User: A tryptophan stands out in the site where this helical minibinder meets human UPF0696 protein C11orf68. How does the binder sit around it?

Target: EDGFTAEHLAAEAMAADMDPWLVFDARTTPATELDAWLAKYPPSQVTRYGDPGSPNSEPVGWIAVYGQGYSPNSGDVQGLQAAWEALQTSGRPITPGTLRQLAITHHVLSGKWLMHLAPGFKLDHAWAGIARAVVEGQLQVAKVSPRAKEGGRQVICVYTDDFTDRLGVLEADSAIRAAGIKCLLTYKPDVYTYLGIYRANRWHLCPTLYESRFQLGGSARGSRVLDRANNVELT

Starting binder: TEDEVRKLFEKLIKLFERAMKRVEELLKKAEEAAKNGDTETAEKYLEEAKYLALKARLIIFILKELAEETGNEEFKRMAEEAKRIIEEAEKRLKEVEEKVKEARS

Co-folded model of the target and the binder:
């Protein structure tokens, strides 16, 4: 049994965070340049370390698109982490409500919808649809991982600015579906990421707050969203 | 096993060291840009330094969890040393931020 799979994945993600990113920034780049950029850097062809024949010669940690309204605000992460340390030694119970309150108190409210796709046309098509939605203003910021040496699935992250704003999170889900995305989506608040809390954790917390499944013909919304923390369907 | 946990711990320590080296480089660049009156460039370097410092803090949380789960006192000492290093870097980051704000006038 590998009890540290999540920690290894987190280490790989942190290494990617520290490498250069390829960014299309709509705040400084005209929208008419997006299609050429997408053609130059399809995520199935951009490699993590710059292999021969790839469009990149240097390592790439992430490929990202920032919308015109994107305003980075991580909140009081330093205070959040300090409060978390104090809480762990206090003897008080740690629950999902505890994490929600810490996030609110320290204004660490961002979160992200995640989708995992194999390299190839479906991934590149999904990314292009998400990137256009960001540039057009339906979404605010997204990133996609480059192709790993071993292959395997890549991840698209679509960010929202407040996981406690349920309607805003559901609107982002709708915008993703409007871009033609039909795969499973999972939603994770960033507070869990900043505290190093993954699926296998000693508090039995569930970092996946919502799960979205595409639903053709059965719902006016086009997707079925489950609240994983309370096991309640929202739609 | 203990050997597999040690490899993971050492990988995380190397990532922490890489992040802290980059933070120091960015802070030096921010100070130089501010001295030259280029506050926009200085602020860009500060923003990147803040981002990496937050990631370094995440590494420390994981190191502490690994040390507690294993009961390994060497890992505990290494995690505490990493904490001291990031706290000093965060103090310097704040000092550089103040210099950049003053240069912006």
């Amino acid at each position: 049994e590998d009890g540290f799979t999540a920690e290894h994945l987190a280490a790989e993600a942190m290494a990617a965070d520290m490498d250069p990113w390829l960014v299309f920034d709509a705040r400084t780049t005209p929208a008419t340049e997006l299609d050429a950029w997408l053609a130059k850097y399809p995520p199935s062809q951009v490699t993590r370390y710059g292999d021969p024949g790839s469009p990149n010669s240097e390592p790439v940690g992430w490929i990202a698109v920032y919308g015109q309204g994107y305003s980075p605000n991580s909140g009081d992460v330093q205070g959040l982490q300090a409060a978390w340390e104090a809480l762990q030694t206090s003897g008080r119970p740690i629950t999902p409500g505890t994490l929600r309150q810490l996030a609110i108190t320290h204004h660490v409210l961002s979160g992200k919808w995640l989708m995992h796709l194999a390299p190839g046309f479906k991934l590149d098509h999904a990314w292009a649809g998400i990137a256009r939605a960001v540039v057009e203003g339906q979404l605010q910021v997204a990133k996609v991982s480059p192709r790993a040496k071993e292959g395997g699935r890549q991840v698209i992250c679509v960010y929202t600015d407040d996981f406690t704003d349920r309607l805003g999170v559901l609107e982002a889900d709708s915008a993703i579906r409007a871009a033609g995305i039909k795969c499973l989506l999972t939603y994770k608040p960033d507070v869990y990421t900043y505290l190093g809390i993954y699926r296998a954790n000693r508090w039995h917390l569930c970092p996946t707050l919502y799960e979205s499944r595409f639903q053709l013909g059965g719902s006016a919304r086009g997707s079925r969203v489950l609240d994983r923390a309370n096991n309640v369907e929202l739609t | 096993t203990e050997d597999e946990v040690r490899k993971l711990f050492e990988k995380l320590i190397k990532l922490f060291e890489r992040a802290m080296k980059r933070v120091e480089e960015l802070l030096k660049k921010a100070e130089e840009a501010a001295k030259n009156g280029d506050t926009e460039t200085a602020e860009k370097y500060l923003e990147e330094a803040k981002y990496l410092a937050l990631k370094a803090r995440l590494i420390i949380f994981i190191l502490k969890e690994l040390a507690e789960e294993t009961g390994n006192e060497e890992f505990k000492r290494m995690a505490e040393e990493a904490k001291r290093i990031i706290e000093e870097a965060e103090k310097r980051l704040k000092e550089v931020e103040e210099k950049v704000k003053e240069a912006r006038s």

Expert: That is target W84, which lies against binder F61. The binder's first helix runs along target F4, A11 and M18, while its second covers target M14, D17, V77 and Q81. Every structure and binding outcome here is predicted rather than measured.

User: Would a binder with L15M, F61Y and E65L be preferred over the start?

Expert: No, the start is predicted to bind better and remains the incumbent, the best design so far. Binder M15 trades target A11 for M14, and Y61 only grazes W84, where phenylalanine rests snugly. Binder L65 gives up a salt bridge to target R202 and sits against acidic E7. Any of these could contribute.

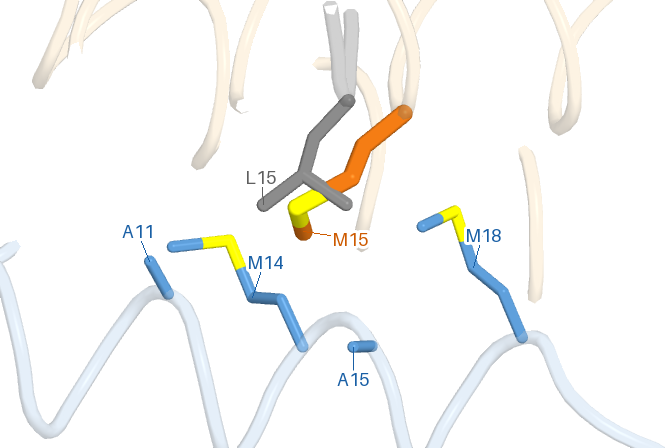
L15M beside target A11, M14, A15 and M18, with the old side chain gray, the new orange and target residues blue. Dashes in these pictures mark polar contacts in a single prediction; some don't hold up in repeat predictions, and the text doesn't count them.

User: How does F61R compare with the incumbent?

Expert: It slightly outperforms it in predicted affinity and is kept. The ring's packing against target Q81, W84 and E85 gives way to a hydrogen bond to the target's L195 backbone, which may compensate.

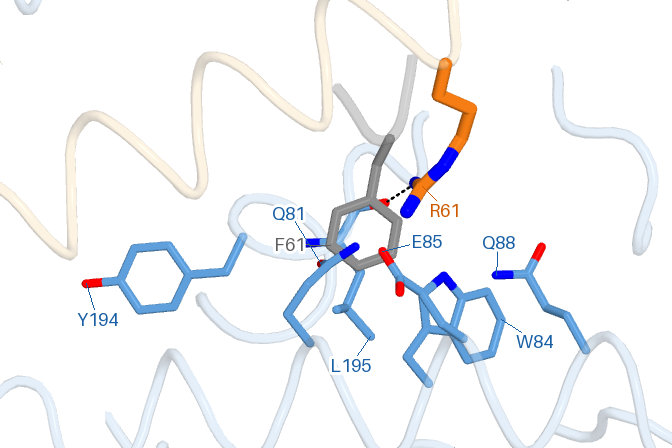
F61R among target Q81, W84, E85 and L195.

User: Does R61L loosen the binder's hold?

Expert: No, the modelled hold is about the same, so R61 stays. Leucine loses the hydrogen bond but rests on target Q81 and L195, suggesting that packing can substitute.

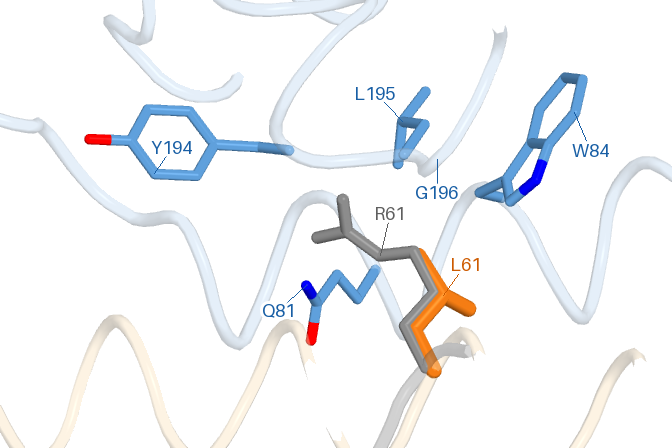
R61L near target Q81, W84 and L195, with the old binder laid onto the new pose.

User: What impact do K55L and L58F have on binding?

Expert: Negligible, the predictions suggest, and neither is kept. At binder position 58, leucine touches target L195 and G196, whereas phenylalanine reaches A10, M14, G196 and Y198. Losing binder K55's salt bridge to target D17 may offset that wider contact.

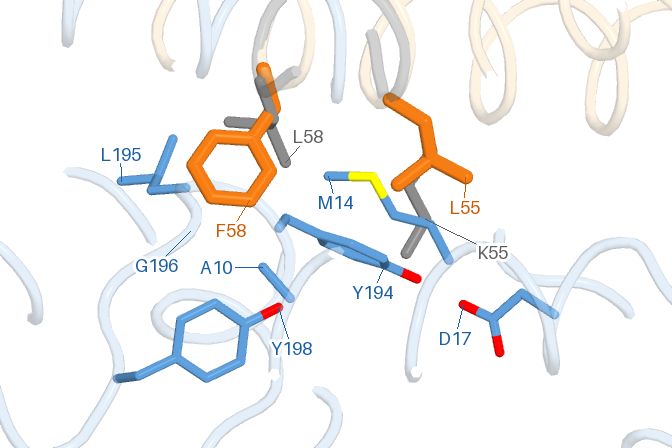
L58F and K55L with target A10, M14, D17 and Y198.

User: Is the mutant with L8R and L58Y a stronger binder?

Expert: No, it is computed to be equivalent, and the incumbent stays. Binder R8 exchanges packing on target F4, E7 and H8 for a salt bridge to E7, while Y58 hydrogen-bonds to the target's G196 backbone. Polar groups must shed water to pair, which may cancel the gain.

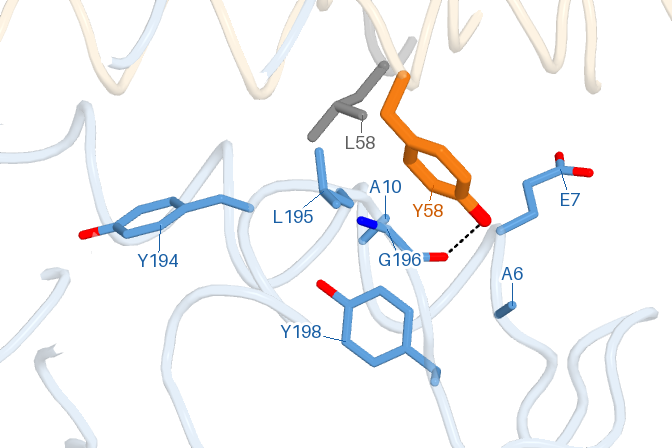
L58Y beside target A10, G196 and Y198.

User: Sort Y51M with R61Y: stronger, weaker or no change.

Expert: Stronger, by prediction, and both carry forward. Binder M51 retains tyrosine's contact with target Y194 and adds S74 and V77. Binder Y61 lies against target E85 and hydrogen-bonds to it in place of the L195 backbone. Tyrosine offers both a flat face and a hydroxyl, but either mutation could be responsible.

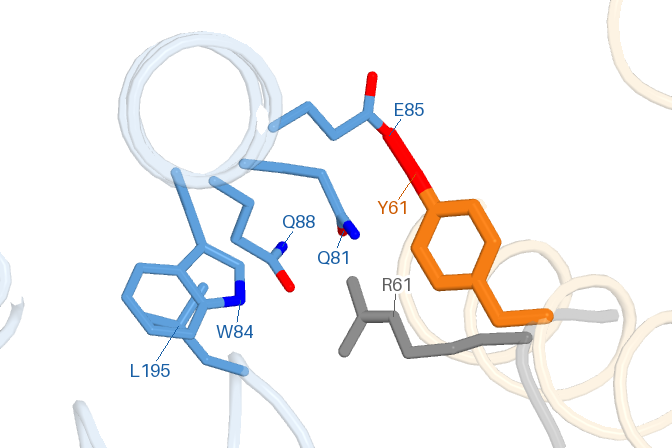
R61Y among target Q81, W84, E85 and L195.

User: Would M51Y with K55M be preferred over the incumbent?

Expert: No, neither design is predicted to bind better, so nothing changes. Binder Y51 leaves the target's S74, V77 and Y194 patch to hydrogen-bond with D17. Binder M55 loses the D17 salt bridge but nestles against target M14 and M18, plausibly an even trade.

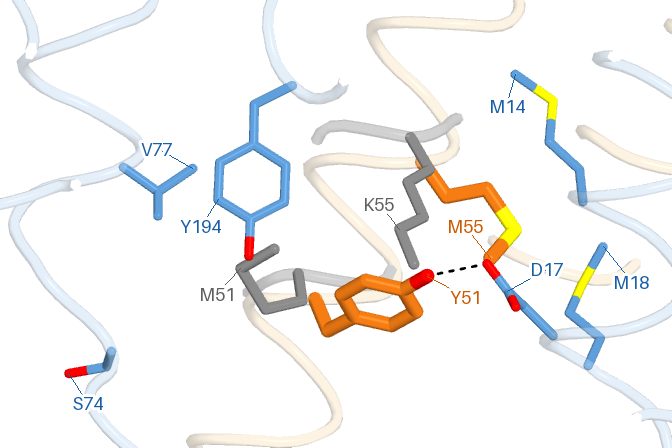
K55M and M51Y with target M14, D17, M18 and Y194.

User: How does M51Y with E65L compare?

Expert: It falls short in predicted affinity and is dropped. Binder Y51 leaves the same patch and only brushes target D17. Binder E65 has no stable partner in this incumbent, but leucine again puts a nonpolar group against target E7, possibly a poor match.

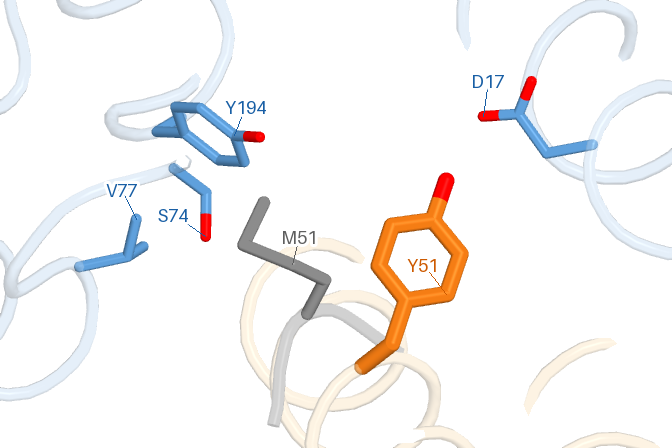
M51Y near target D17, S74, V77 and Y194.

User: Do E47L and M51Y reduce the hold?

Expert: Yes, the modelled hold is reduced, and the incumbent stands. Binder L47 cannot make glutamate's hydrogen bond to target S74, and Y51 again gives up methionine's packing. Both withdraw from one patch, which may explain the loss.

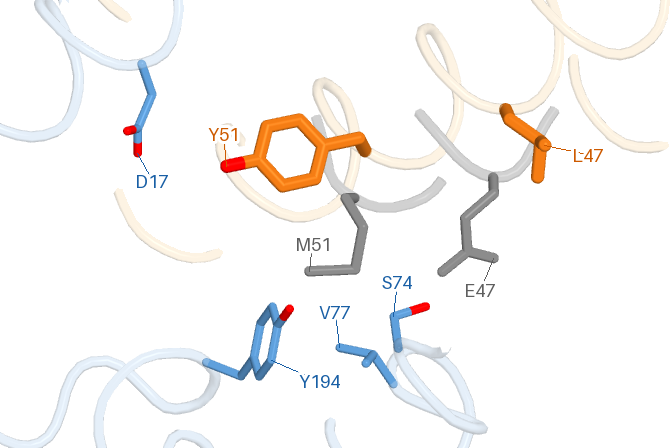
M51Y and E47L with target D17, S74, V77 and Y194.

User: How would you describe the impact of M51Y with L54W?

Expert: Positive, according to the predictions, and both are kept. Binder L54 touches target V77, Q81 and Y194; tryptophan covers S74, V77 and Y194 while its backbone hydrogen-bonds to Q81. Binder Y51 bonds to target D17 and retains Y194. The large indole may cover the surface that methionine vacates.

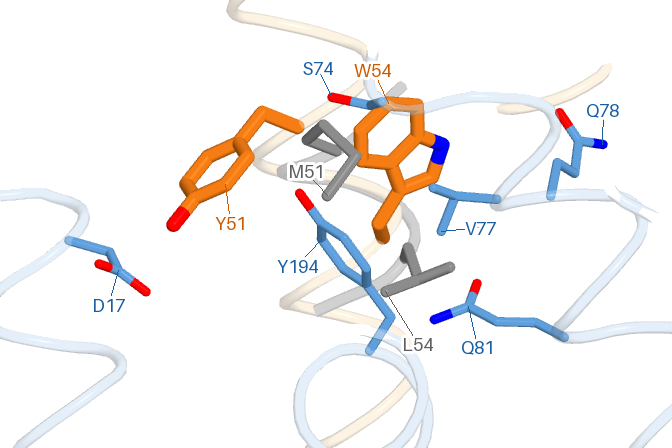
L54W and M51Y among target D17, S74, V77, Q81 and Y194.

User: Is the mutant with I at three positions, L8I, W54I and L58I, stronger?

Expert: Yes, it is predicted to be stronger and becomes the incumbent. Binder I8 keeps leucine's partners, I54 swaps target S74 for Q78, and I58 shifts from target L195 and G196 toward M14, retaining Y194. Binder K11 also gains a salt bridge to target E12. Compact, branched side chains may seat the helices better, though no mutation earns the credit alone.

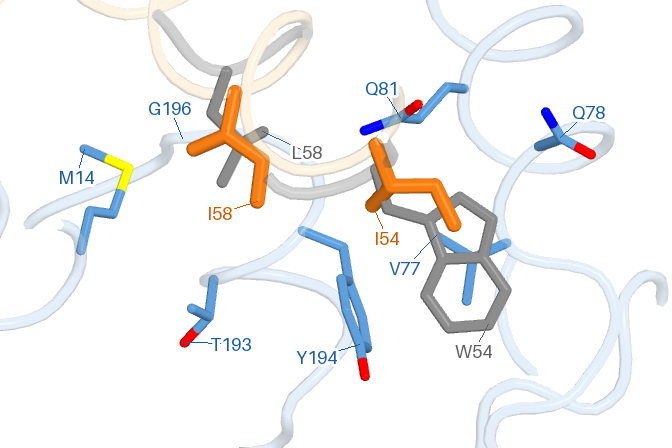
W54I and L58I with target M14, V77, Q78 and Y194.

User: Where does E69A fall: stronger, weaker or no change?

Expert: No change is predicted, so E69 stays. Alanine removes a negative charge near target E7 and makes no lasting contact, suggesting that the repulsion costs little.

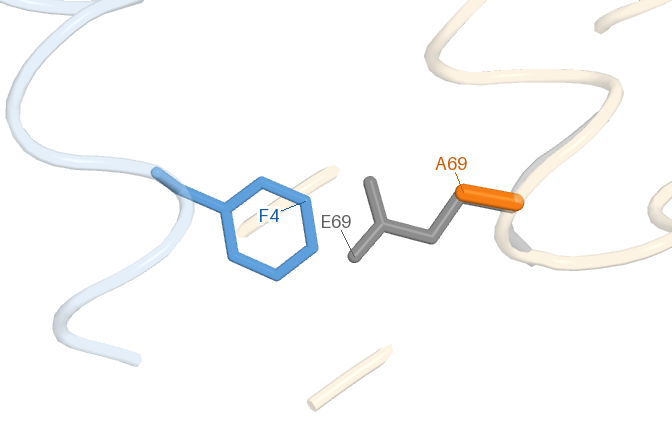
E69A near target F4.

User: Would K64E be preferred for engaging the target?

Expert: No, it is modelled as about equal and is set aside. Neither lysine nor glutamate engages the target consistently here, which may be why reversing the charge matters little.

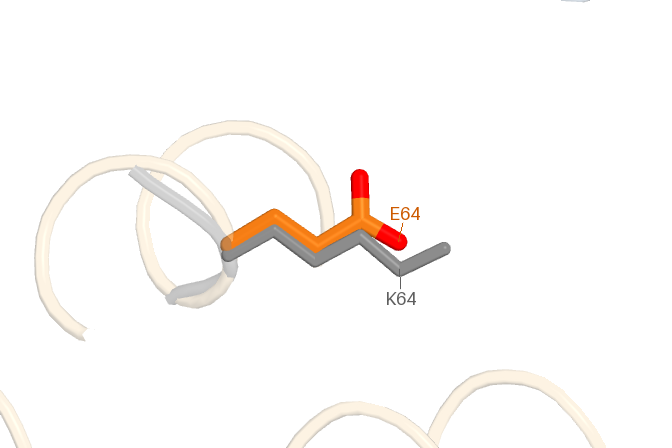
K64E, with no target residue close enough to draw.

User: How does Y51W with E69Q compare?

Expert: It closely matches the incumbent in predicted affinity and is not kept. Binder W51 covers target S74, V77 and Y194, where tyrosine merely skims D17, and binder Q69 meets target F4. However, binder I8 loses F4 and I54 loses Y194, so contact may simply be redistributed.

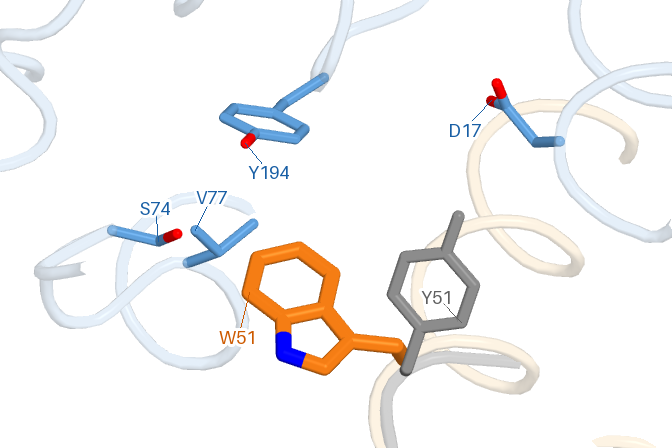
Y51W beside target D17, S74, V77 and Y194.

User: Do I8L, Y51W and E69Q together weaken the hold?

Expert: No, the predicted hold becomes slightly firmer, and all three carry forward. Binder W51 and Q69 make the contacts just described, while L8 touches target F4, E7 and H8, as the incumbent's isoleucine does. Only I8L separates this from the previous mutant, so leucine seems to help a little in this setting.

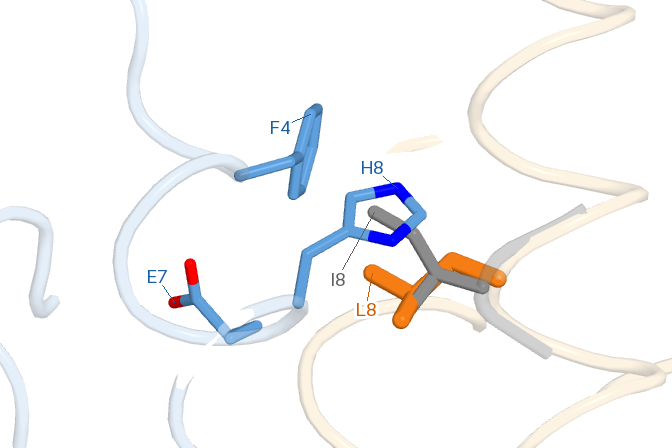
I8L against target F4, E7 and H8.

User: What is the impact of W51M?

Expert: It is expected to be negligible, and W51 stays. Methionine loses target V77 and Y194 and hardly reaches S74. The contacts do not explain why this costs so little.

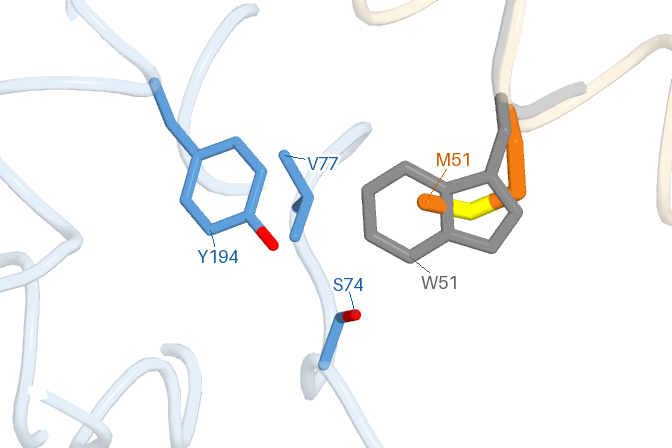
W51M near target S74, V77 and Y194.

User: Is the mutant with E47R, W51Y and Q69E stronger?

Expert: No, it is computed to be equivalent, and none is kept. Binder position 47 has no firm partner either way, and 69 still touches target F4. Binder Y51 leaves tryptophan's patch, but I54 regains target Y194, perhaps compensating.

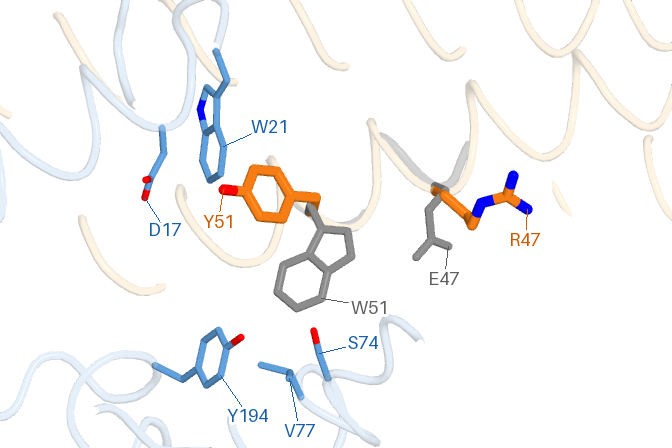
W51Y and E47R with target D17, S74, V77 and Y194.

User: Classify W51Y, E65Q and Q69E together: stronger, weaker or no change.

Expert: No change in predicted binding, so the incumbent remains. Binder positions 51 and 69 behave as in the previous mutant. Binder Q65 replaces the salt bridge to target R202 with hydrogen bonds to E7 and the A200 backbone, suggesting that a neutral polar group also suits this spot.

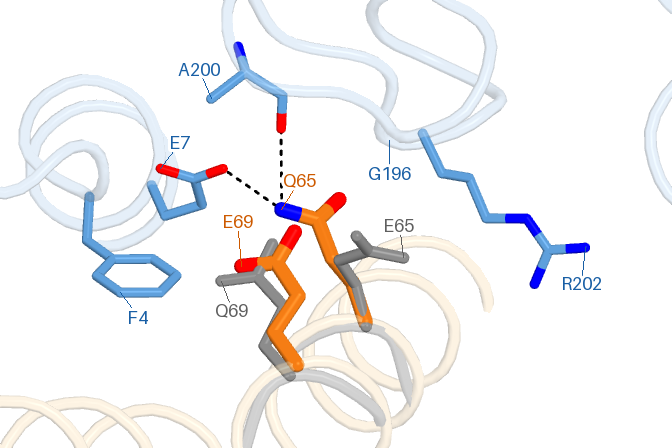
E65Q and Q69E among target F4, E7, A200 and R202.

User: Would T1S, V23I and K64E together be preferred?

Expert: Yes, this mutant is predicted to bind slightly better and is kept. None of the old side chains holds the target steadily. Binder S1 brushes target E1 and D2, E64 grazes target R202, and I23 stays out of contact. Such light touches do not explain the gain.

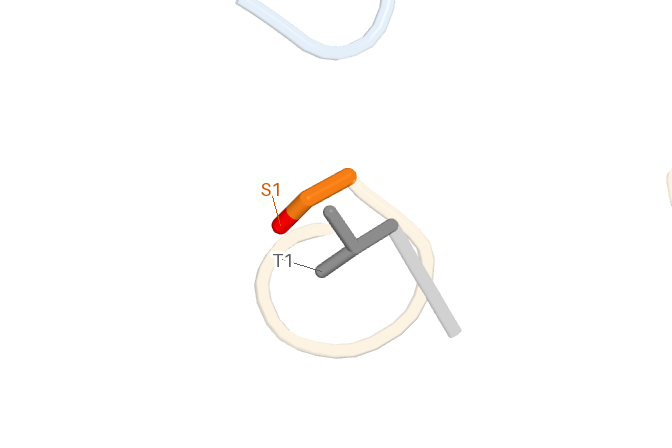
T1S, with no target residue close enough to draw.

User: Which design is best overall?

Expert: The incumbent now carrying T1S, V23I, Y51W, L54I, L58I, F61Y, K64E and E69Q. It is predicted to bind far better than the start, with a confidently modelled interface.

Final binder: SEDEVRKLFEKLIKLFERAMKRIEELLKKAEEAAKNGDTETAEKYLEEAKWLAIKARIIIYILEELAEQTGNEEFKRMAEEAKRIIEEAEKRLKEVEEKVKEARS

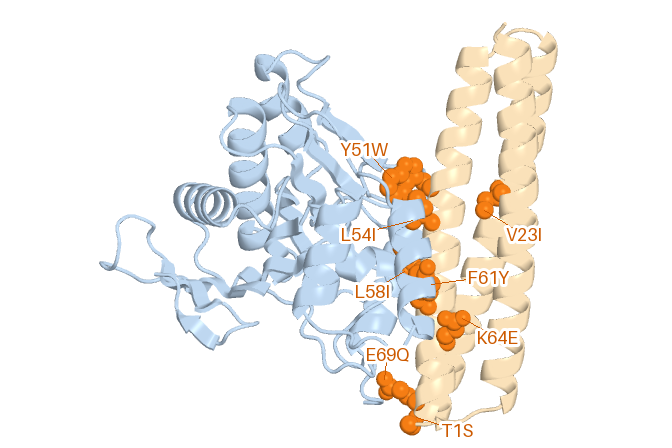
The final complex, with the target pale blue, the binder pale orange and side chains that differ from the start as orange spheres.

User: What does this target want from a binder?

Expert: The predictions favor a nonpolar core with polar edges. Binder L12, L15, L52 and I59 cover the target's A11, M14 and M18 stretch. Isoleucines at binder 54 and 58, introduced together, cover target V77, Q78, M14 and Y194. Binder W51 adds packing beside them, though methionine and tyrosine do about as well there. Binder Y61 pairs a ring against target W84 with a hydrogen bond to E85.

Around that core, binder K11, R18, K55 and R57 answer the target's acidic E12, D19, D17 and E85, respectively. Binder position 65 appears to suit glutamate or glutamine.

The predictions caution against leucine at binder 65, and against withdrawing both 47 and 51 from the target's S74 patch with nothing to cover it, though both lessons come from combined mutations. Bulk alone is not reliably rewarded: mutants with aromatic rings at binder 58 bring no predicted gain.